Side-chain replacements in an antibody Fv against Alba

The starting design was an antibody Fv modelled against Alba, an archaeal DNA/RNA-binding protein. Its heavy chain lay across target strands and loops, while its light chain mainly met helices. All structures and binding effects described here were predicted by computation, not measured.

Target sequence: MSEERRIIFIGKKPLHAYVRAVVMAMEEGERAIQLVARGATISRAVDVAEVCRRRNGHIAQGLPETVAIEHLECGSEELPTDEGKMRTVSVLKINLTGSGDVPQAEEE

Starting design: VH: QVQLVQSGAEVKKPGSSVKVSCKASGGDFSDLEISWVRQAPGQGLEYLGWIFVYNDNTKYNEKFKGRVTITADKSTSTAYMELSSLRSEDTAVYYCAREDFFALYPGDDSQYWGQGTMVTVSS VL: DVVMTQSPLSLPVTLGQPASISCRSSQSLEDIFGEQALYWFQQRPGQSPRRLIYKVSNRASGVPDRFSGSGSGTDFTLKISRVEAEDVGVYYCMQGYSLVPTFGQGTKLEIK

This is the structural model for those sequences.
Amino acid sequence: MSEERRIIFIGKKPLHAYVRAVVMAMEEGERAIQLVARGATISRAVDVAEVCRRRNGHIAQGLPETVAIEHLECGSEELPTDEGKMRTVSVLKINLTGSGDVPQAEEE
Amino acid sequence: QVQLVQSGAEVKKPGSSVKVSCKASGGDFSDLEISWVRQAPGQGLEYLGWIFVYNDNTKYNEKFKGRVTITADKSTSTAYMELSSLRSEDTAVYYCAREDFFALYPGDDSQYWGQGTMVTVSS
Amino acid sequence: DVVMTQSPLSLPVTLGQPASISCRSSQSLEDIFGEQALYWFQQRPGQSPRRLIYKVSNRASGVPDRFSGSGSGTDFTLKISRVEAEDVGVYYCMQGYSLVPTFGQGTKLEIK
């Protein structure tokens, strides 16, 4: 896949915060999104992708008619610990693409 | 060692601005979420907003209606909170707090707080 | 806005006795996977706050096991099984469900 994608990092915040971030990006016209997560937040990134694909819940109803998970890429990175030692951490990247009409954008 | 050191106390006049700094050491500054919380004398805690340092993504408490600006400088590992159009009601201790944005392992819950910065607004 | 309401606001306790603090949110803090964004903080006199409990019932690192959290939906409780002198301070609940978290009013725990 050669398209540029808006990156959304998935961290420790509640699931719906990241779903809202995807909705807002696609409402702004950014239909190609990449979710990026590390370590224990990887399962949350999969949850976010599935909520978007299934349009599950009220927040996800703001997405385009179809959201597809087009590609998964896994890897690892070396990151410093608080003590300065290097640690290997798992990374997952999930490509989402929105298609079709977006519901009338909500103000605010 | 993880540490957050805030700038010193400030006395300000109504209508002016204050900018409080929060220098972080330890870990990777770019992976941090830095939060700002204040506490008026004898009162409870009130959340101002946060920044994810990596991409400067910010969120603010709407109560302040654009009076708060949170920024981060990766080159100095320092976050800033600026509060404008100061009022006497803004007199408070301002805290920064940090945590890693990602959970590197299950149960990762570490959070660290700065020592607080007293801001006094008086005419 | 999610409003967090604590009770009591003042809690005098005899050393060695249990203490209980209630927190109510104006809406459910539970997501579709059952995770609940409710946190407890302690602020000892003259100190910065520290997180005691995350996600309702999980003790943060270094928090003694006499502290426990419970609850679901909109009603949550922090319990201290045997109050010690070092437990004096103000306890806050906080919701992390919203984009910007909000705190309860605080409960001042004192030794009588």

Residues are numbered sequentially along each chain. Heavy-chain Phe101 and Phe102, in CDR-H3, rested against target Phe9 and Ile10. Heavy-chain Asp31, Glu33 and Arg98 formed salt bridges with target Arg38, Lys13 and Asp82, respectively. Light-chain loops covered target Leu15, His16 and Ala17, and light-chain Glu35 paired with target Arg44. This design was the first baseline, the running best against which each candidate was compared.

1. With heavy-chain A103Y + light-chain Y97A, predicted affinity fell. In CDR-H3, the new tyrosine kept alanine's contacts with target Lys12 and Ala40 and also reached Thr41. In CDR-L3, Tyr97 had leaned on target His16 and made a backbone hydrogen bond to it, whereas alanine only grazed that region. This loss may have outweighed the added contact, although the two effects were not separated. Neither replacement was kept.

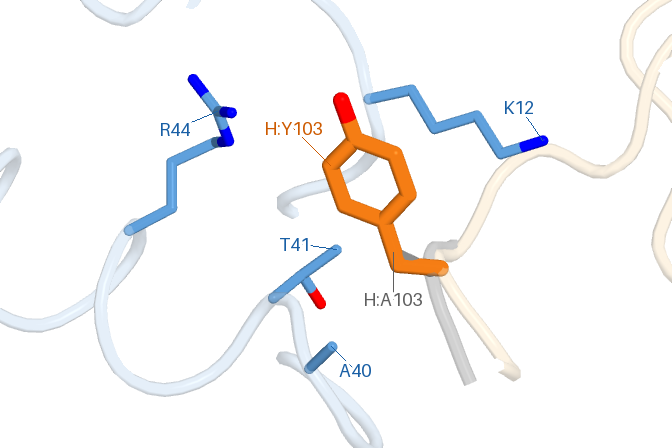
Heavy-chain A103Y is shown with the old side chain in gray, the new one in orange, and target Lys12, Ala40, Thr41 and Arg44 in blue. In every panel, a dashed line is a polar contact in that particular model; only those that persist from model to model count as bonds in the text.

2. Heavy-chain D100N raised predicted affinity and became the baseline. Both aspartate and asparagine at this CDR-H3 position made a backbone hydrogen bond to target Lys12, so the contacts did not explain the gain. One possibility is that a neutral amide cost less to withdraw from water than a carboxylate of similar size.

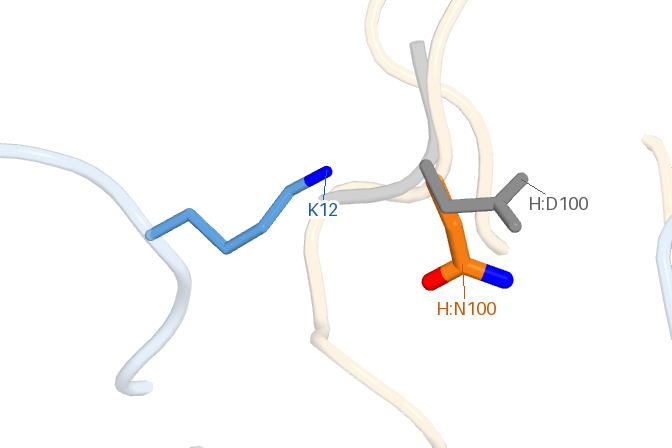
Heavy-chain D100N is shown beside target Lys12.

3. Heavy-chain F101M lowered predicted affinity sharply. The CDR-H3 phenylalanine had nestled against target Phe9, Ile10, Gly11 and Tyr18. Methionine preserved the backbone hydrogen bond with target Lys12 but lost Ile10, and light-chain Ile32 also lost contact with target Leu15. A flexible hydrophobic chain apparently filled this site less well than a flat, rigid ring. Phe101 stayed.

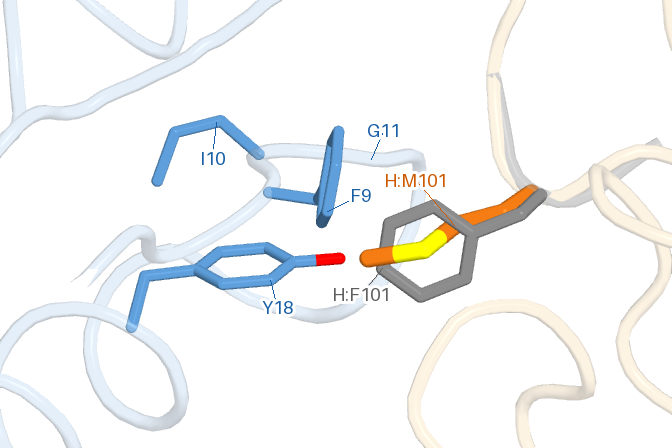
Heavy-chain F101M appears among target Phe9, Ile10, Gly11 and Tyr18.

4. For heavy-chain L104I + P106N, both in CDR-H3, predicted affinity fell. Isoleucine met target Val89 as leucine had, and asparagine, like proline, only brushed target Ala40. Elsewhere, heavy-chain Ala103 gained packing against that alanine, while light-chain Ile32 lost target Leu15. These small shifts offered no clear cause, though branching nearer the backbone or losing proline's rigidity could have disturbed the loop. The baseline stood.

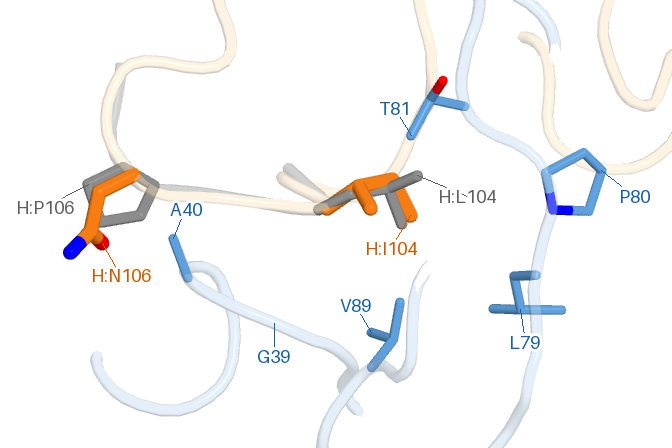
Heavy-chain L104I + P106N is drawn with target Gly39, Ala40, Leu79, Pro80, Thr81 and Val89.

5. Heavy-chain R98T + L104I brought a steep fall in predicted affinity and was discarded. Ile104 again kept contact with target Val89, but threonine at the base of CDR-H3 gave up arginine's salt bridge to target Asp82. Heavy-chain Val2 also lost Asp82, and light-chain Ile32 lost target Leu15. Because the previous candidate shared L104I and suffered less, the broken salt bridge was the likelier cause of the larger drop, although R98T was never tested alone.

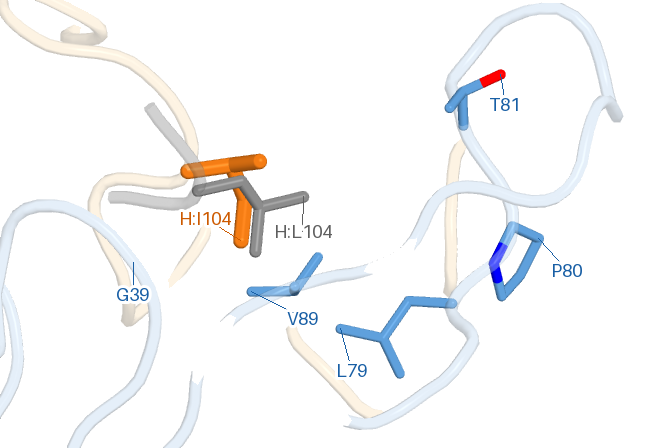
Heavy-chain L104I is shown near target Gly39, Leu79, Pro80, Thr81 and Val89.

6. With heavy-chain Y54L + light-chain F33V, predicted affinity rose, and both replacements entered the baseline. Leucine in CDR-H2 took over tyrosine's contact with target Phe9. Valine in CDR-L1 kept target Leu15 but no longer reached Asp47 or Val51 as phenylalanine had. Moving a hydrophobic ring away from a charged aspartate may have helped, but the contacts gave no firm explanation, and neither replacement could be credited individually.

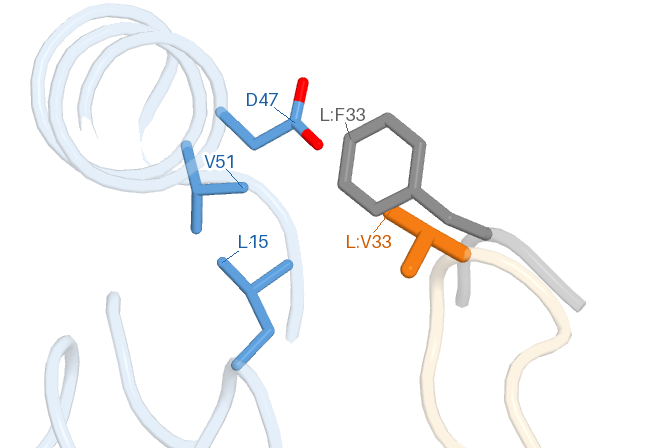
Light-chain F33V appears with target Leu15, Asp47 and Val51.

7. Heavy-chain G27A + A103G + D109E reduced predicted affinity. In CDR-H1, alanine lost the backbone hydrogen bond that Gly27 had made with target Thr81. In CDR-H3, glycine lost Ala103's packing against target Lys12 and its backbone hydrogen bond with Ala40, while either acid at position 109 scarcely reached Lys12. Heavy-chain Asp108 gained a backbone hydrogen bond to that lysine, but heavy-chain Leu104 left target Val89. The two lost hydrogen bonds plausibly contributed, since adding or removing glycine alters backbone freedom. The baseline was retained.

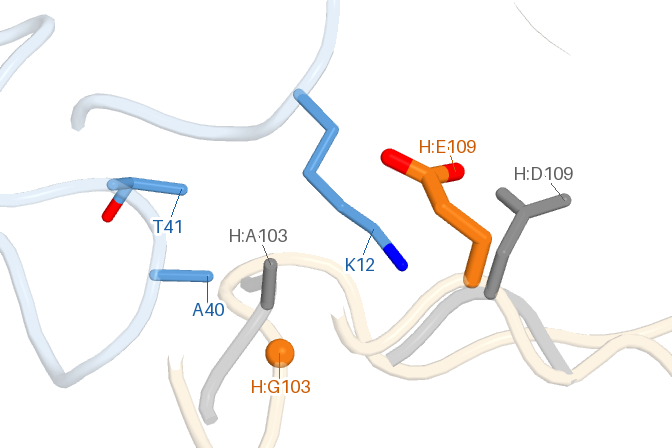
Heavy-chain A103G + D109E is drawn beside target Lys12, Ala40 and Thr41.

8. After heavy-chain F102R + Y105M, predicted affinity fell far below the baseline. Phe102 had spanned target Phe9, Ile10, Ala37 and Arg38, whereas arginine touched only Arg38, bringing two positive charges together. Methionine preserved Tyr105's contact with target Arg87, but the salt bridge between heavy-chain Glu99 and target Lys12 disappeared. Lost aromatic packing and added repulsion offered a likely, though unisolated, explanation. Both replacements were dropped.

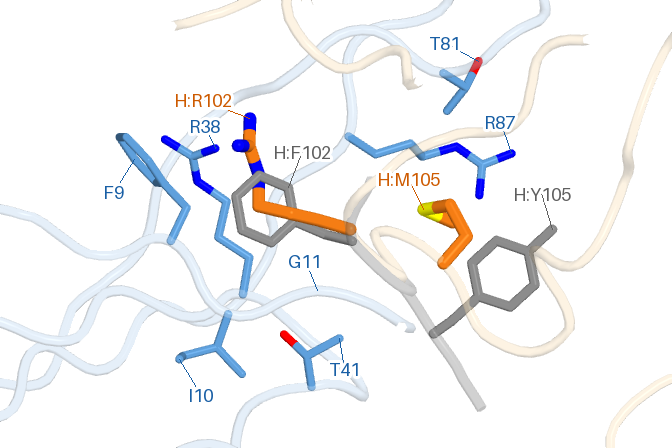
Heavy-chain F102R + Y105M is shown with target residues including Phe9, Ile10, Arg38 and Arg87.

9. Heavy-chain W50L + F102M + light-chain K55Q produced a large fall in predicted affinity and was set aside. In the baseline, Trp50 in CDR-H2 lay against target Lys13, Phe102 covered the patch around target Phe9, and Lys55 in CDR-L2 sat near the similarly charged target Arg44. The candidate could not be placed reliably on Alba, so its contacts were unknown. Removing two aromatic side chains at once may have left too little to hold the Fv in position.

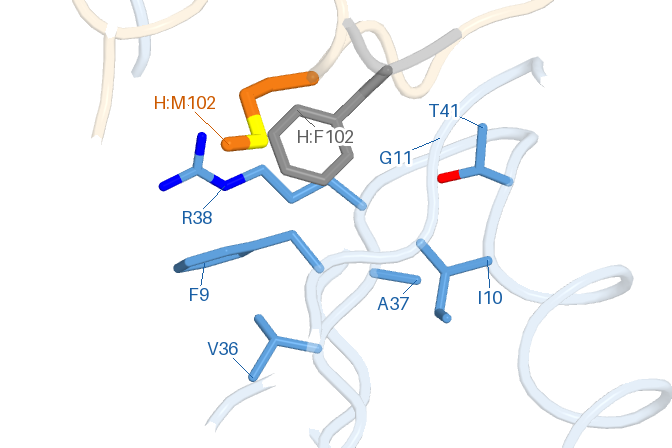
Heavy-chain F102M is overlaid on the baseline pose, with target Phe9, Ile10, Gly11, Val36, Ala37, Arg38 and Thr41.

10. Heavy-chain D31L + light-chain I32L + A37F raised predicted affinity, and all three were carried forward. In CDR-H1, leucine exchanged aspartate's salt bridge with target Arg38 for contact with Leu79. In CDR-L1, Leu32 met target Leu15 and Val51 just as isoleucine had, while Phe37 pressed against target Lys13 and Pro14, where alanine had hardly reached the proline. Heavy-chain Tyr105 also traded target Arg87 for a hydrogen bond to the Asp82 backbone. Together, the new contacts seemingly more than repaid the lost ones.

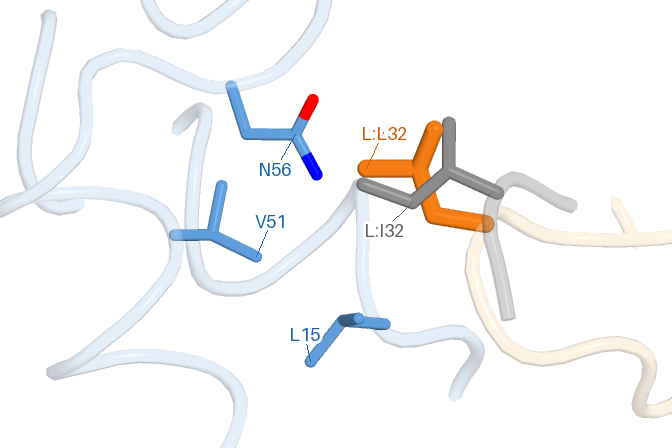
Light-chain I32L appears beside target Leu15, Val51 and Asn56.

11. Heavy-chain D108T + light-chain K55L left predicted affinity about level. Asp108 in CDR-H3 had been near target Asp82, and Lys55 in CDR-L2 near target Arg44. The replacements removed both like-charge pairings but made no lasting contacts themselves, while heavy-chain Leu104 and Tyr105 shifted their contacts toward target Leu79. The repulsions may have been mild, or their relief offset by this rearrangement. The baseline was unchanged.

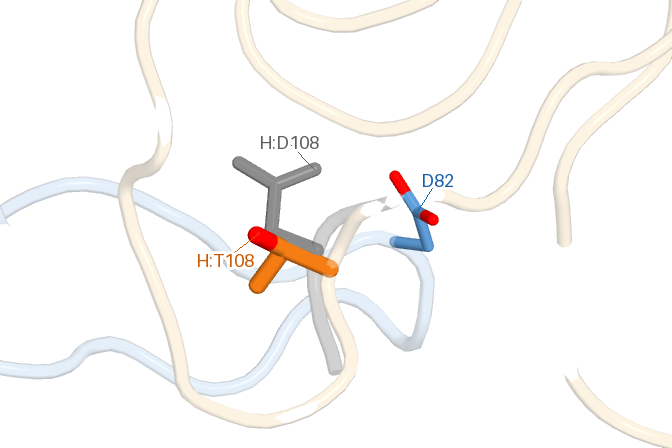
Heavy-chain D108T is drawn with target Asp82.

12. With heavy-chain L54R, predicted affinity hardly moved. Arginine lay against target Phe9 as leucine had, although it brought positive charge near target Arg38. Its long hydrocarbon stem probably supplied enough packing, suggesting that this CDR-H2 position was fairly permissive. Leu54 remained in the baseline.

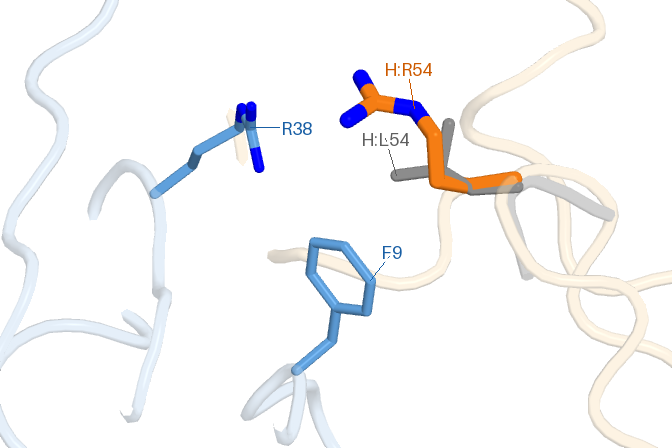
Heavy-chain L54R is shown beside target Phe9 and Arg38.

13. Light-chain L32D made little difference to predicted affinity and was not adopted. Leucine in CDR-L1 had contacted target Leu15 and Val51, whereas aspartate merely skimmed Leu15. This hydrophobic contact apparently contributed little overall, a reminder that touching the target does not always make a side chain important.

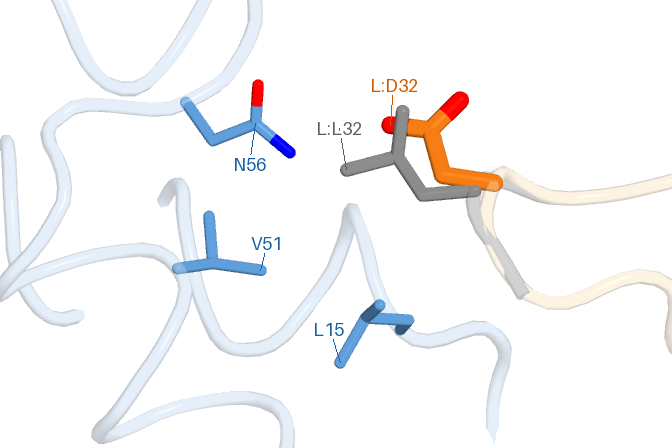
Light-chain L32D appears with target Leu15, Val51 and Asn56.

14. For light-chain Y97F, predicted affinity held steady. Phenylalanine in CDR-L3 preserved both the packing against target His16 and the backbone hydrogen bond to it. The tyrosine hydroxyl therefore seemed dispensable, while the contacts lost with alanine in the first candidate suggested a role for the ring. Tyr97 was retained.

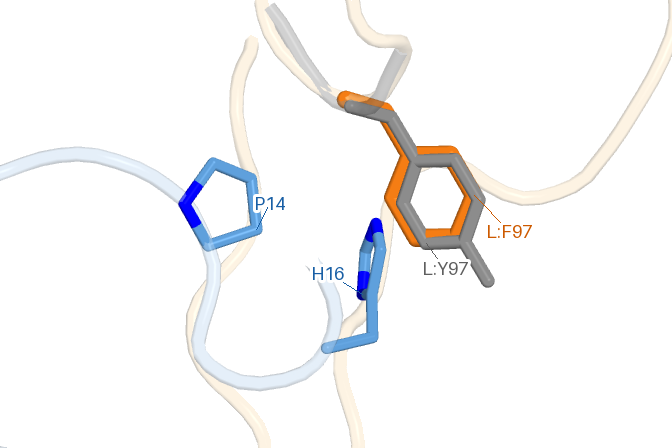
Light-chain Y97F is drawn beside target Pro14 and His16.

The best design was candidate 10, which carried heavy-chain D31L + Y54L + D100N and light-chain I32L + F33V + A37F. Its predicted affinity was far above that of the starting design, and its interface was modelled with confidence.

Final design: VH: QVQLVQSGAEVKKPGSSVKVSCKASGGDFSLLEISWVRQAPGQGLEYLGWIFVLNDNTKYNEKFKGRVTITADKSTSTAYMELSSLRSEDTAVYYCARENFFALYPGDDSQYWGQGTMVTVSS VL: DVVMTQSPLSLPVTLGQPASISCRSSQSLEDLVGEQFLYWFQQRPGQSPRRLIYKVSNRASGVPDRFSGSGSGTDFTLKISRVEAEDVGVYYCMQGYSLVPTFGQGTKLEIK

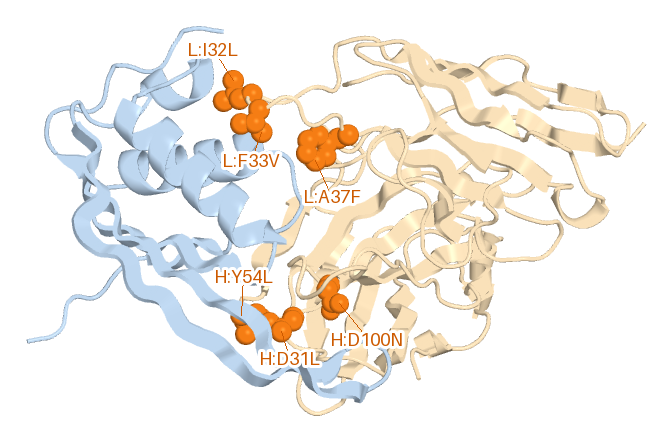
The final complex is shown with Alba in pale blue, the Fv in pale orange, and side chains that differ from the start as orange spheres.

Against Alba, the predictions favored an interface built around CDR-H3. The clearest requirement was the ring of heavy-chain Phe101 against target Phe9, Ile10 and Tyr18, and neutral asparagine was preferred to aspartate at heavy-chain position 100. Evidence from combined replacements also supported keeping aromatic Phe102, Arg98 opposite target Asp82, and Ala103 with its backbone bond to target Ala40, all on the heavy chain.

Around this core, the favored combinations placed leucine at heavy-chain positions 31 and 54, valine at light-chain position 33 and phenylalanine at light-chain position 37. Either tyrosine or phenylalanine served at light-chain position 97, and heavy-chain position 54 and light-chain position 32 each tolerated a charged residue. Removing like-charge neighbors brought no predicted gain by itself. The changes to avoid were those that stripped out the central aromatic rings, broke the salt bridge to target Asp82, or disturbed backbone hydrogen bonds to the target.